Scientist: Our target is a maltose acetyltransferase domain-containing protein from Eubacteriales, and the chain we have may be only one domain of it. The binder is a nanobody, a single antibody domain that grips mainly through three loops, CDR1 to CDR3.
Target sequence: MNTLDIMKHPAAYVSGYENTPTEEQNRAKQLCWEYNRTAPNEQEKRRSILQTLLGTCSPMTGIEPDFHCDYGFNIHTHGLAVINYNCVILDTSPVNIDVSR
Starting nanobody, our first baseline: QVQLVESGGGLVQAGGSLRLSCAASGSTSNILAIGWYRQAPGKQRELVAVISIDGLTDYADSVEGRSTISSDNAKNTVYLQLSSLKPEDTAVYYCNAYKRISRRRRDFIPYWGQGTQVTVSS
Where do the two meet?

Colleague: On a patch of the target built from strand residues His78 and Val82 and loop residues Pro59, Met60, Glu64, Gly79, Leu80, Val99 and Ser100. It is mostly nonpolar, with one acid, Glu64. Numbering simply runs along each chain. In the nanobody, CDR2 covers the Pro59, Met60 and Gly79 side: Val50, Ser52, Leu56 and Asp58 all touch it. CDR3 covers the rest through Tyr98, Arg106 and Phe108, and framework residues Tyr37 and Leu47 reach Ser100 and His78. All of this, including every effect on binding, is estimated from modeled structures and has yet to be tested by experiment.

Scientist: Give a verdict on Ser52Phe/Asp58Tyr/Tyr98Ser, two edits in CDR2 and one in CDR3: tighter, looser, or same binding?

Colleague: Looser, by prediction, so the baseline stays. In the baseline, Ser52 touches the target's Met60, Asp58 packs against Pro59 and Gly79 and hydrogen-bonds to Gly79's backbone, and Tyr98 lies on Leu80 and Val99. The model finds no reliable pose for the variant. Tyrosine lacks aspartate's charge and is much bulkier, which may cost the Gly79 contact, but three edits together can't be separated.

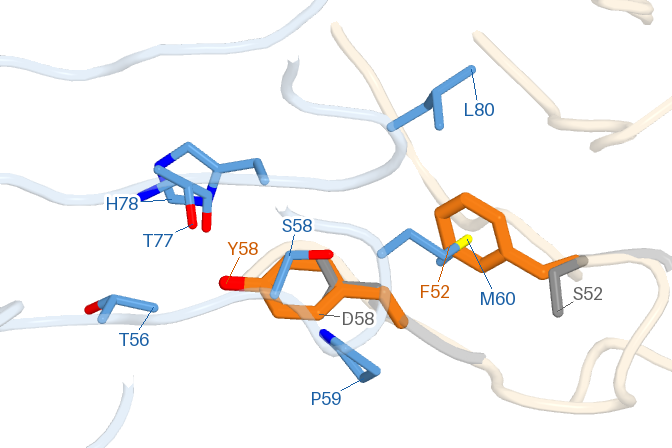
Ser52Phe and Asp58Tyr, with the old side chains gray, the new ones orange and the target's Thr56, Ser58, Pro59, Met60, Thr77, His78 and Leu80 blue; the variant is laid onto the earlier design's pose. Throughout, dashed lines are the polar contacts of just the one model drawn; the description keeps to bonds found in a majority of the models.

Scientist: We are deciding which designs to keep. Should the Val50Tyr/Leu56Ile/Arg106Pro variant bind the target worse than the baseline?

Colleague: Yes, worse than the baseline, as modeled. Val50 packs on the target's Met60 and Gly79, Leu56 on Pro59, and Arg106 on Glu64 and Val82, with a salt bridge to Glu64. No dependable pose emerges for the variant. Proline has no charge to pair with Glu64, a likely loss, though the other two edits may contribute.

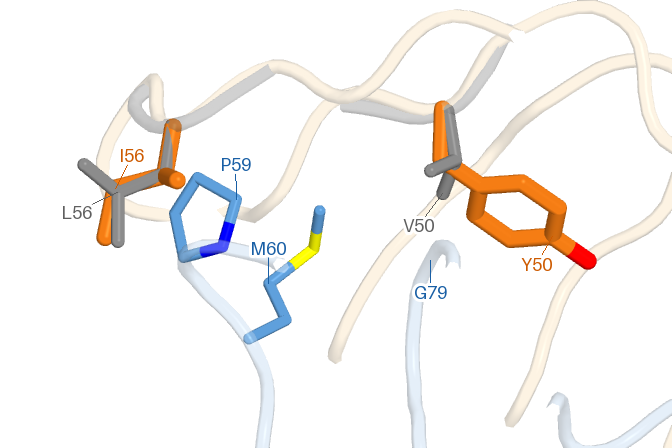
Val50Tyr and Leu56Ile beside the target's Pro59, Met60 and Gly79, with the variant laid onto the earlier design's pose.

Scientist: Does the Thr57Val variant, a single CDR2 edit, hold on to the target more tightly?

Colleague: Seemingly not; its predicted grip stays similar, and the baseline is unchanged. Thr57 only grazes the target's Pro59 and Met60, and Val57 does the same. With so little contact, swapping a hydroxyl for a methyl probably has little to act on.

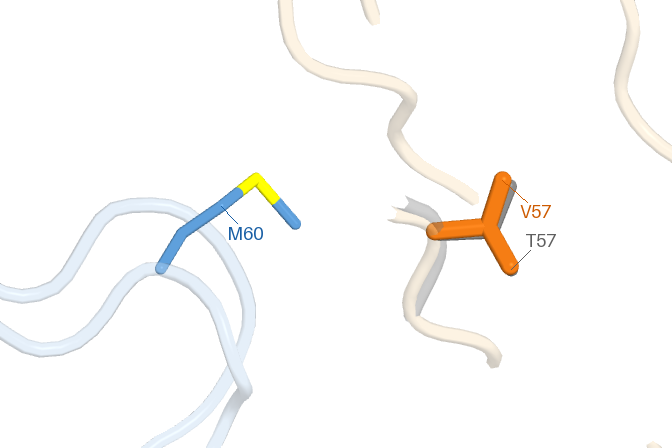
Thr57Val beside the target's Met60.

Scientist: I need a binder at least as good as the baseline. Does Asp58Gly clear that bar?

Colleague: No, it is predicted to fall short. This edit stands alone, so the loss belongs to position 58. Asp58 packs on the target's Pro59 and Gly79 and its side chain hydrogen-bonds to Gly79's backbone. Glycine has no side chain to do either, which likely explains the result, although the variant has no trustworthy pose to inspect.

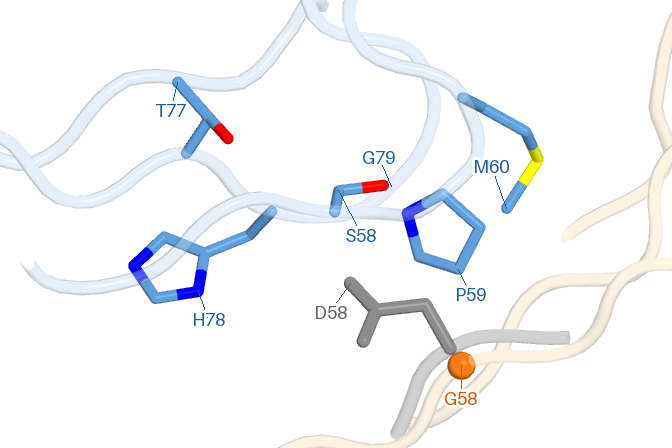
Asp58Gly beside the target's Ser58, Pro59, Met60, Thr77, His78 and Gly79, with the variant laid onto the earlier design's pose.

Scientist: Tell me if Thr57Ile/Tyr98Thr/Arg103Pro compromises binding.

Colleague: It doesn't; the prediction is that it strengthens it, so all three edits carry forward in a new baseline. Ile57 still just grazes Pro59 and Met60, and position 103 has no steady contact before or after. Thr98 keeps the target's Leu80 but gives up Val99. Elsewhere, Tyr37 now packs on Val99, Trp112 on Ser100, and Arg106 gains a hydrogen bond from its backbone to Asn84. The smaller Thr98 may leave room for this rearrangement, but the credit can't be divided among the edits.

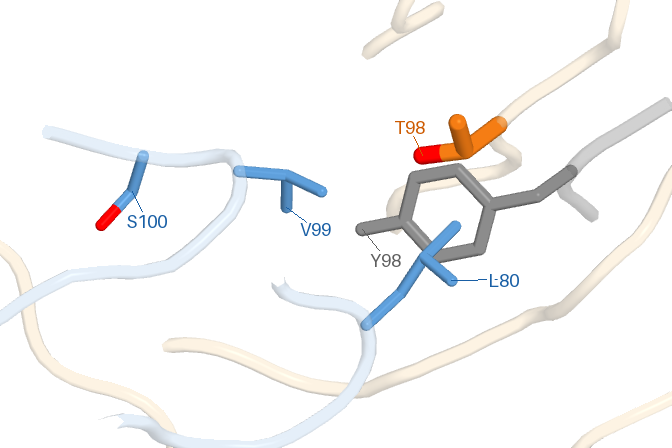
Tyr98Thr beside the target's Leu80, Val99 and Ser100.

Scientist: Good or bad for binding: Val50Asn, on its own?

Colleague: Bad, according to the models, and the baseline stays. Val50 packs on the target's Met60 and Gly79. Asparagine is close to valine in size but polar, so the likely problem is a polar group placed against a nonpolar contact. No firm pose is available to confirm that.

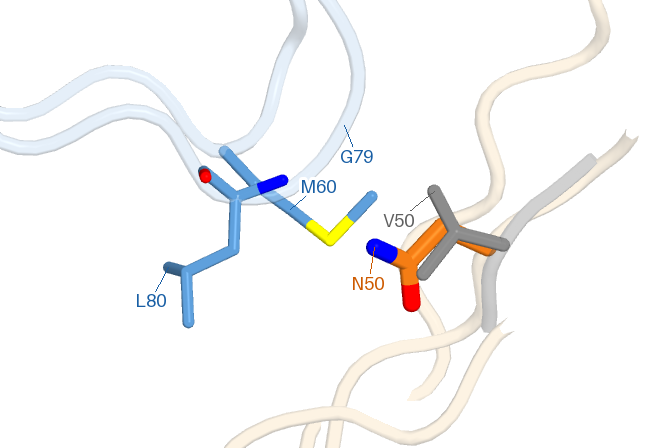
Val50Asn beside the target's Met60, Gly79 and Leu80.

Scientist: Give a verdict on Asp54Glu, also in CDR2: tighter, looser, or same binding?

Colleague: Same, by prediction; nothing is carried forward. Neither Asp54 nor Glu54 makes a steady contact with the target, and the negative charge is kept, so little changes that the target would notice.

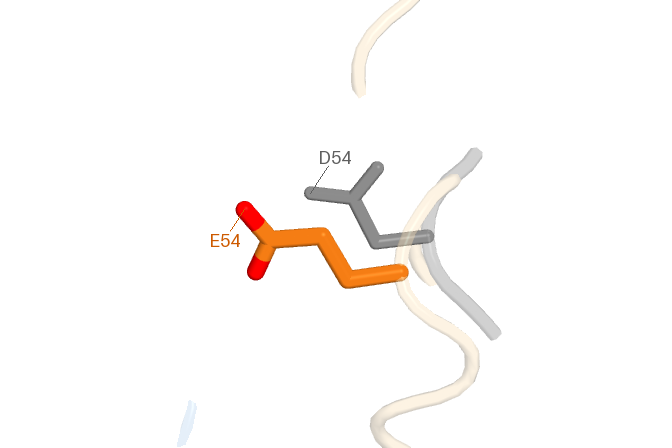
Asp54Glu, with no target residue close enough to be drawn.

Scientist: May I ask whether Ser52Phe/Asn96Ser/Phe108Val should bind the target worse than the baseline?

Colleague: Yes, far worse, in the computed ranking. Ser52 touches the target's Met60, Asn96 only skims Val99, and Phe108 packs on Val82. The variant's pose can't be relied on. Valine offers much less nonpolar surface than phenylalanine, which may weaken the Val82 contact, while Phe52 is far bulkier than serine. The shares of blame stay unknown.

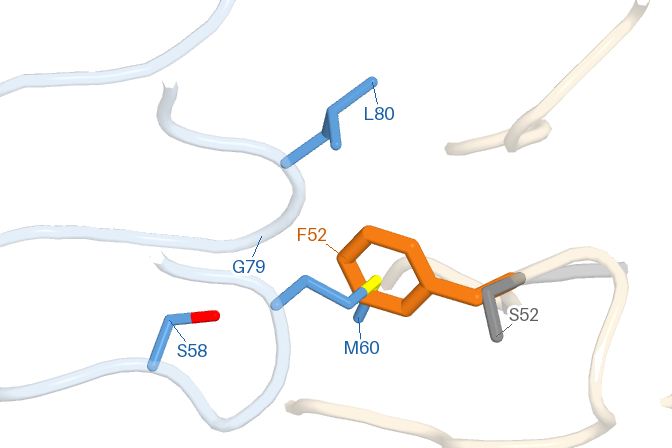
Ser52Phe beside the target's Ser58, Met60, Gly79 and Leu80, with the variant laid onto the earlier design's pose.

Scientist: Does the Arg106Lys variant hold on to the target more tightly?

Colleague: Seemingly not; its modeled grip stays similar, so Arg106 remains in the baseline. Lys106 still packs on the target's Glu64 and Val82 and keeps the salt bridge to Glu64, though the backbone hydrogen bond to Asn84 disappears. The retained positive charge probably matters most here.

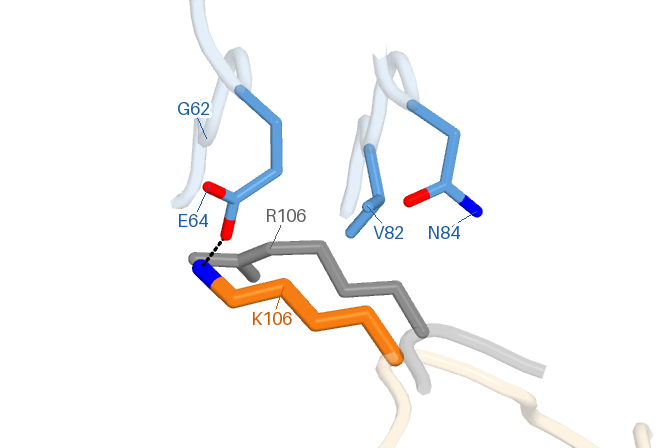
Arg106Lys beside the target's Gly62, Glu64, Val82 and Asn84.

Scientist: Does Val50Arg/Thr98Ser/Phe108Gln clear the bar of matching the baseline?

Colleague: No, it is predicted to fall far short. Val50 sits on the target's Met60 and Gly79, Thr98 on Leu80 and Phe108 on Val82, and the variant yields no believable pose. Arginine and glutamine bring charge and polarity to nonpolar contacts, a plausible cause. Asparagine alone already hurts at position 50, but here the three effects are mixed.

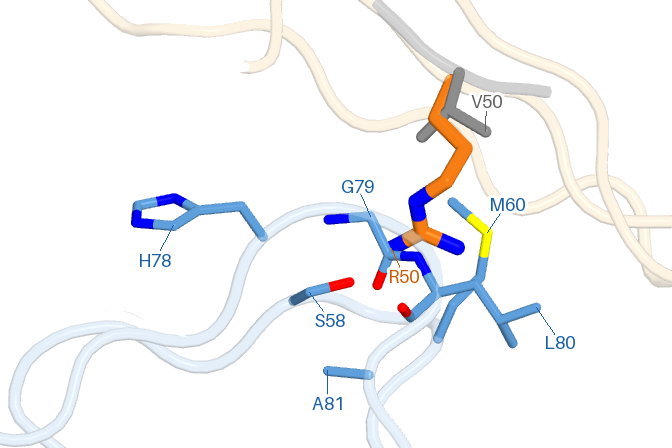
Val50Arg beside the target's Ser58, Met60, His78, Gly79, Leu80 and Ala81, with the variant laid onto the earlier design's pose.

Scientist: Tell me if Ile109Tyr, in CDR3, compromises binding.

Colleague: No, binding is predicted to stay intact, with no gain to carry forward. Position 109 has no steady contact with the target as isoleucine or as tyrosine, so even this large change of side chain appears to go unfelt.

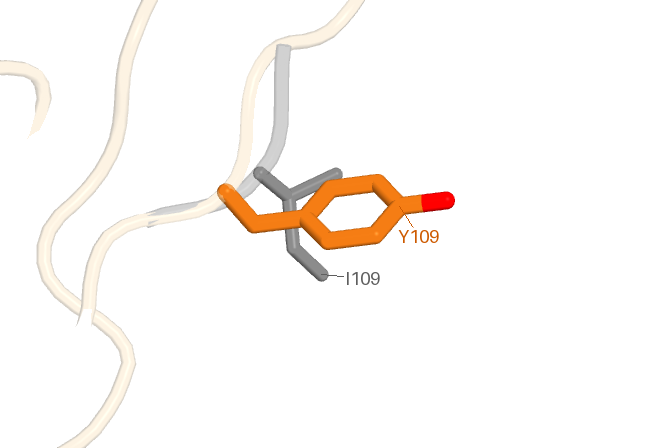
Ile109Tyr, with no target residue close enough to be drawn.

Scientist: Good or bad for binding: Ile53Ser/Arg100Leu/Arg106Lys?

Colleague: Good, by prediction, and all three edits join the baseline. Positions 53 and 100 touch nothing steadily before or after. Lys106 keeps Glu64 and Val82, with the salt bridge, and now packs on Asn84 in place of the backbone hydrogen bond. Tyr37 leaves the target's Val99 for Asp98 and Arg101, hydrogen-bonding to Asp98, while Trp112 lets go of Ser100. Arg106Lys alone made no difference in the earlier baseline, so the gain probably needs one or both of the other edits, by a route the contacts don't reveal.

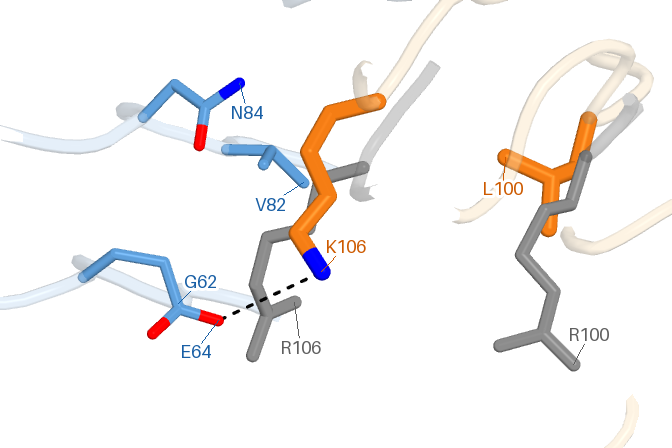
Arg106Lys and Arg100Leu beside the target's Gly62, Glu64, Val82 and Asn84.

Scientist: Give a verdict on Ser52His/Asp58Tyr/Thr98Gly: tighter, looser, or same binding?

Colleague: Looser, by a wide predicted margin. In this baseline Asp58 packs on the target's Ser58, Pro59 and Gly79 and keeps its hydrogen bond to Gly79's backbone. Thr98 packs on Leu80 and hydrogen-bonds to Ser100, and Ser52 touches Met60. The variant has no pose worth trusting. Glycine can't supply threonine's side-chain contacts and tyrosine lacks aspartate's charge, so either could be costly.

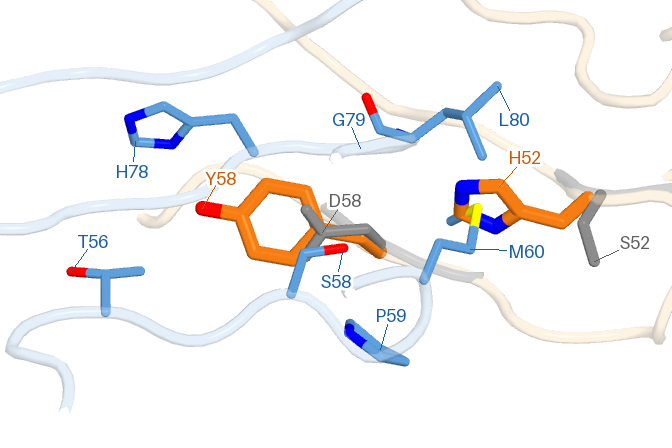
Asp58Tyr and Ser52His beside the target's Thr56, Ser58, Pro59, Met60, His78, Gly79 and Leu80, with the variant laid onto the earlier design's pose.

Scientist: Should Ile34Met, a single CDR1 edit, bind the target worse than the baseline?

Colleague: No, it is predicted to bind better, and Met34 is carried forward. Neither side chain makes a steady contact with the target. The one listed change is at a distance: Pro110 in CDR3 now packs on Ser100. The effect therefore looks indirect, and the contacts don't explain how it arises.

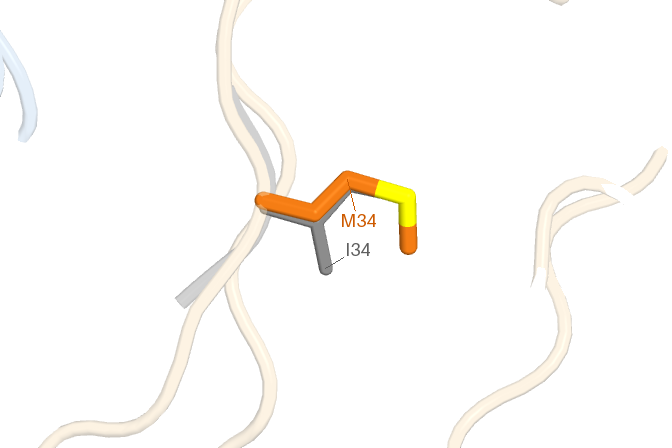
Ile34Met, with no target residue close enough to be drawn.

Scientist: Does the Asp58His/Thr98Leu/Pro110Thr variant hold on to the target more tightly?

Colleague: Seemingly not; its grip is predicted to loosen greatly. Asp58 carries the contacts with Ser58, Pro59 and Gly79, Thr98 those with Leu80 and Ser100, and Pro110 the one with Ser100. The variant's own pose is too uncertain to read. Leucine can pack but can't hydrogen-bond through its side chain, and histidine lacks aspartate's negative charge; either may matter.

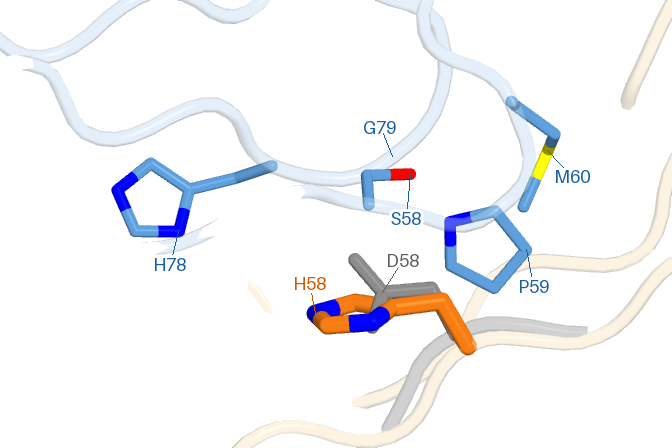
Asp58His beside the target's Ser58, Pro59, Met60, His78 and Gly79, with the variant laid onto the earlier design's pose.

Scientist: And Leu56Pro/Asn96His/Thr98Tyr: is it at least as good as the baseline?

Colleague: No, the models put it far short. Leu56 packs on the target's Pro59 and Met60, Asn96 barely reaches Ser100, and Thr98 holds Leu80 and Ser100. Again no solid pose results. Proline has less nonpolar side chain than leucine, a possible loss. Tyr98 was the starting residue and had contacts there, so it can't be blamed with confidence in this changed setting.

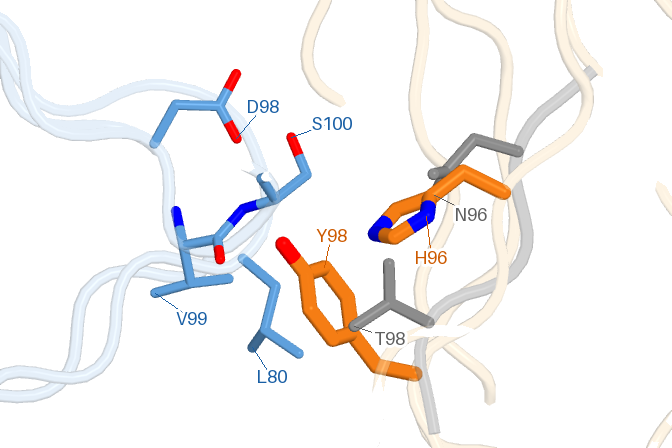
Thr98Tyr and Asn96His beside the target's Leu80, Asp98, Val99 and Ser100.

Scientist: So which design stands as the best?

Colleague: The Ile34Met baseline. Relative to the start it carries Ile34Met, Ile53Ser, Thr57Ile, Tyr98Thr, Arg100Leu, Arg103Pro and Arg106Lys, and it is predicted to bind far better.
Best design: QVQLVESGGGLVQAGGSLRLSCAASGSTSNILAMGWYRQAPGKQRELVAVISSDGLIDYADSVEGRSTISSDNAKNTVYLQLSSLKPEDTAVYYCNATKLISPRRKDFIPYWGQGTQVTVSS

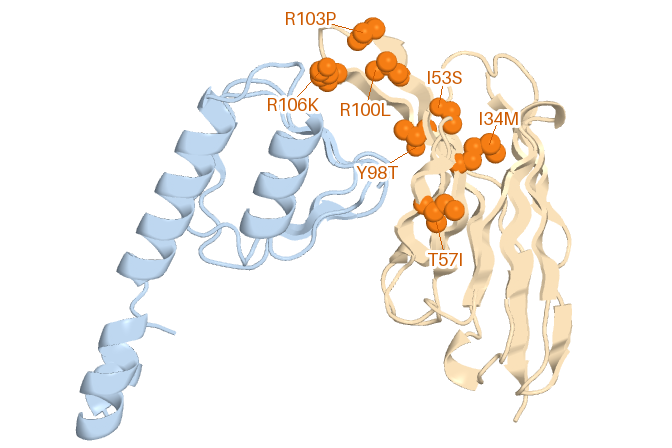
The whole final complex, with the target pale blue, the binder pale orange and the side chains that differ from the start shown as orange spheres.

Scientist: What does this target want from a binder?

Colleague: The predictions favor a small nonpolar residue at 50, against the target's Met60 and Gly79: asparagine alone hurts, and the tyrosine and arginine combinations also fail. They favor aspartate at 58, for Gly79's backbone; glycine alone hurts, and tyrosine and histidine fail in company. At 106 they favor a positive charge facing Glu64, and either arginine or lysine serves.

The rest is less certain, because those edits came in groups. Keeping Ser52, Leu56 and Phe108 looks prudent, since every set that replaced one of them lost. Thr98 suits the final design, touching both Leu80 and Ser100, and sets that replaced it lost too. Tyr37 adds contacts with Asp98 and Arg101. What to avoid, then, is polarity at 50, loss of the acid at 58 and, more tentatively, bulk at 52 or a shrunken or polar side chain at 108. Positions without direct contact can be neutral, like 54 and 109, or matter indirectly, as 34 seems to.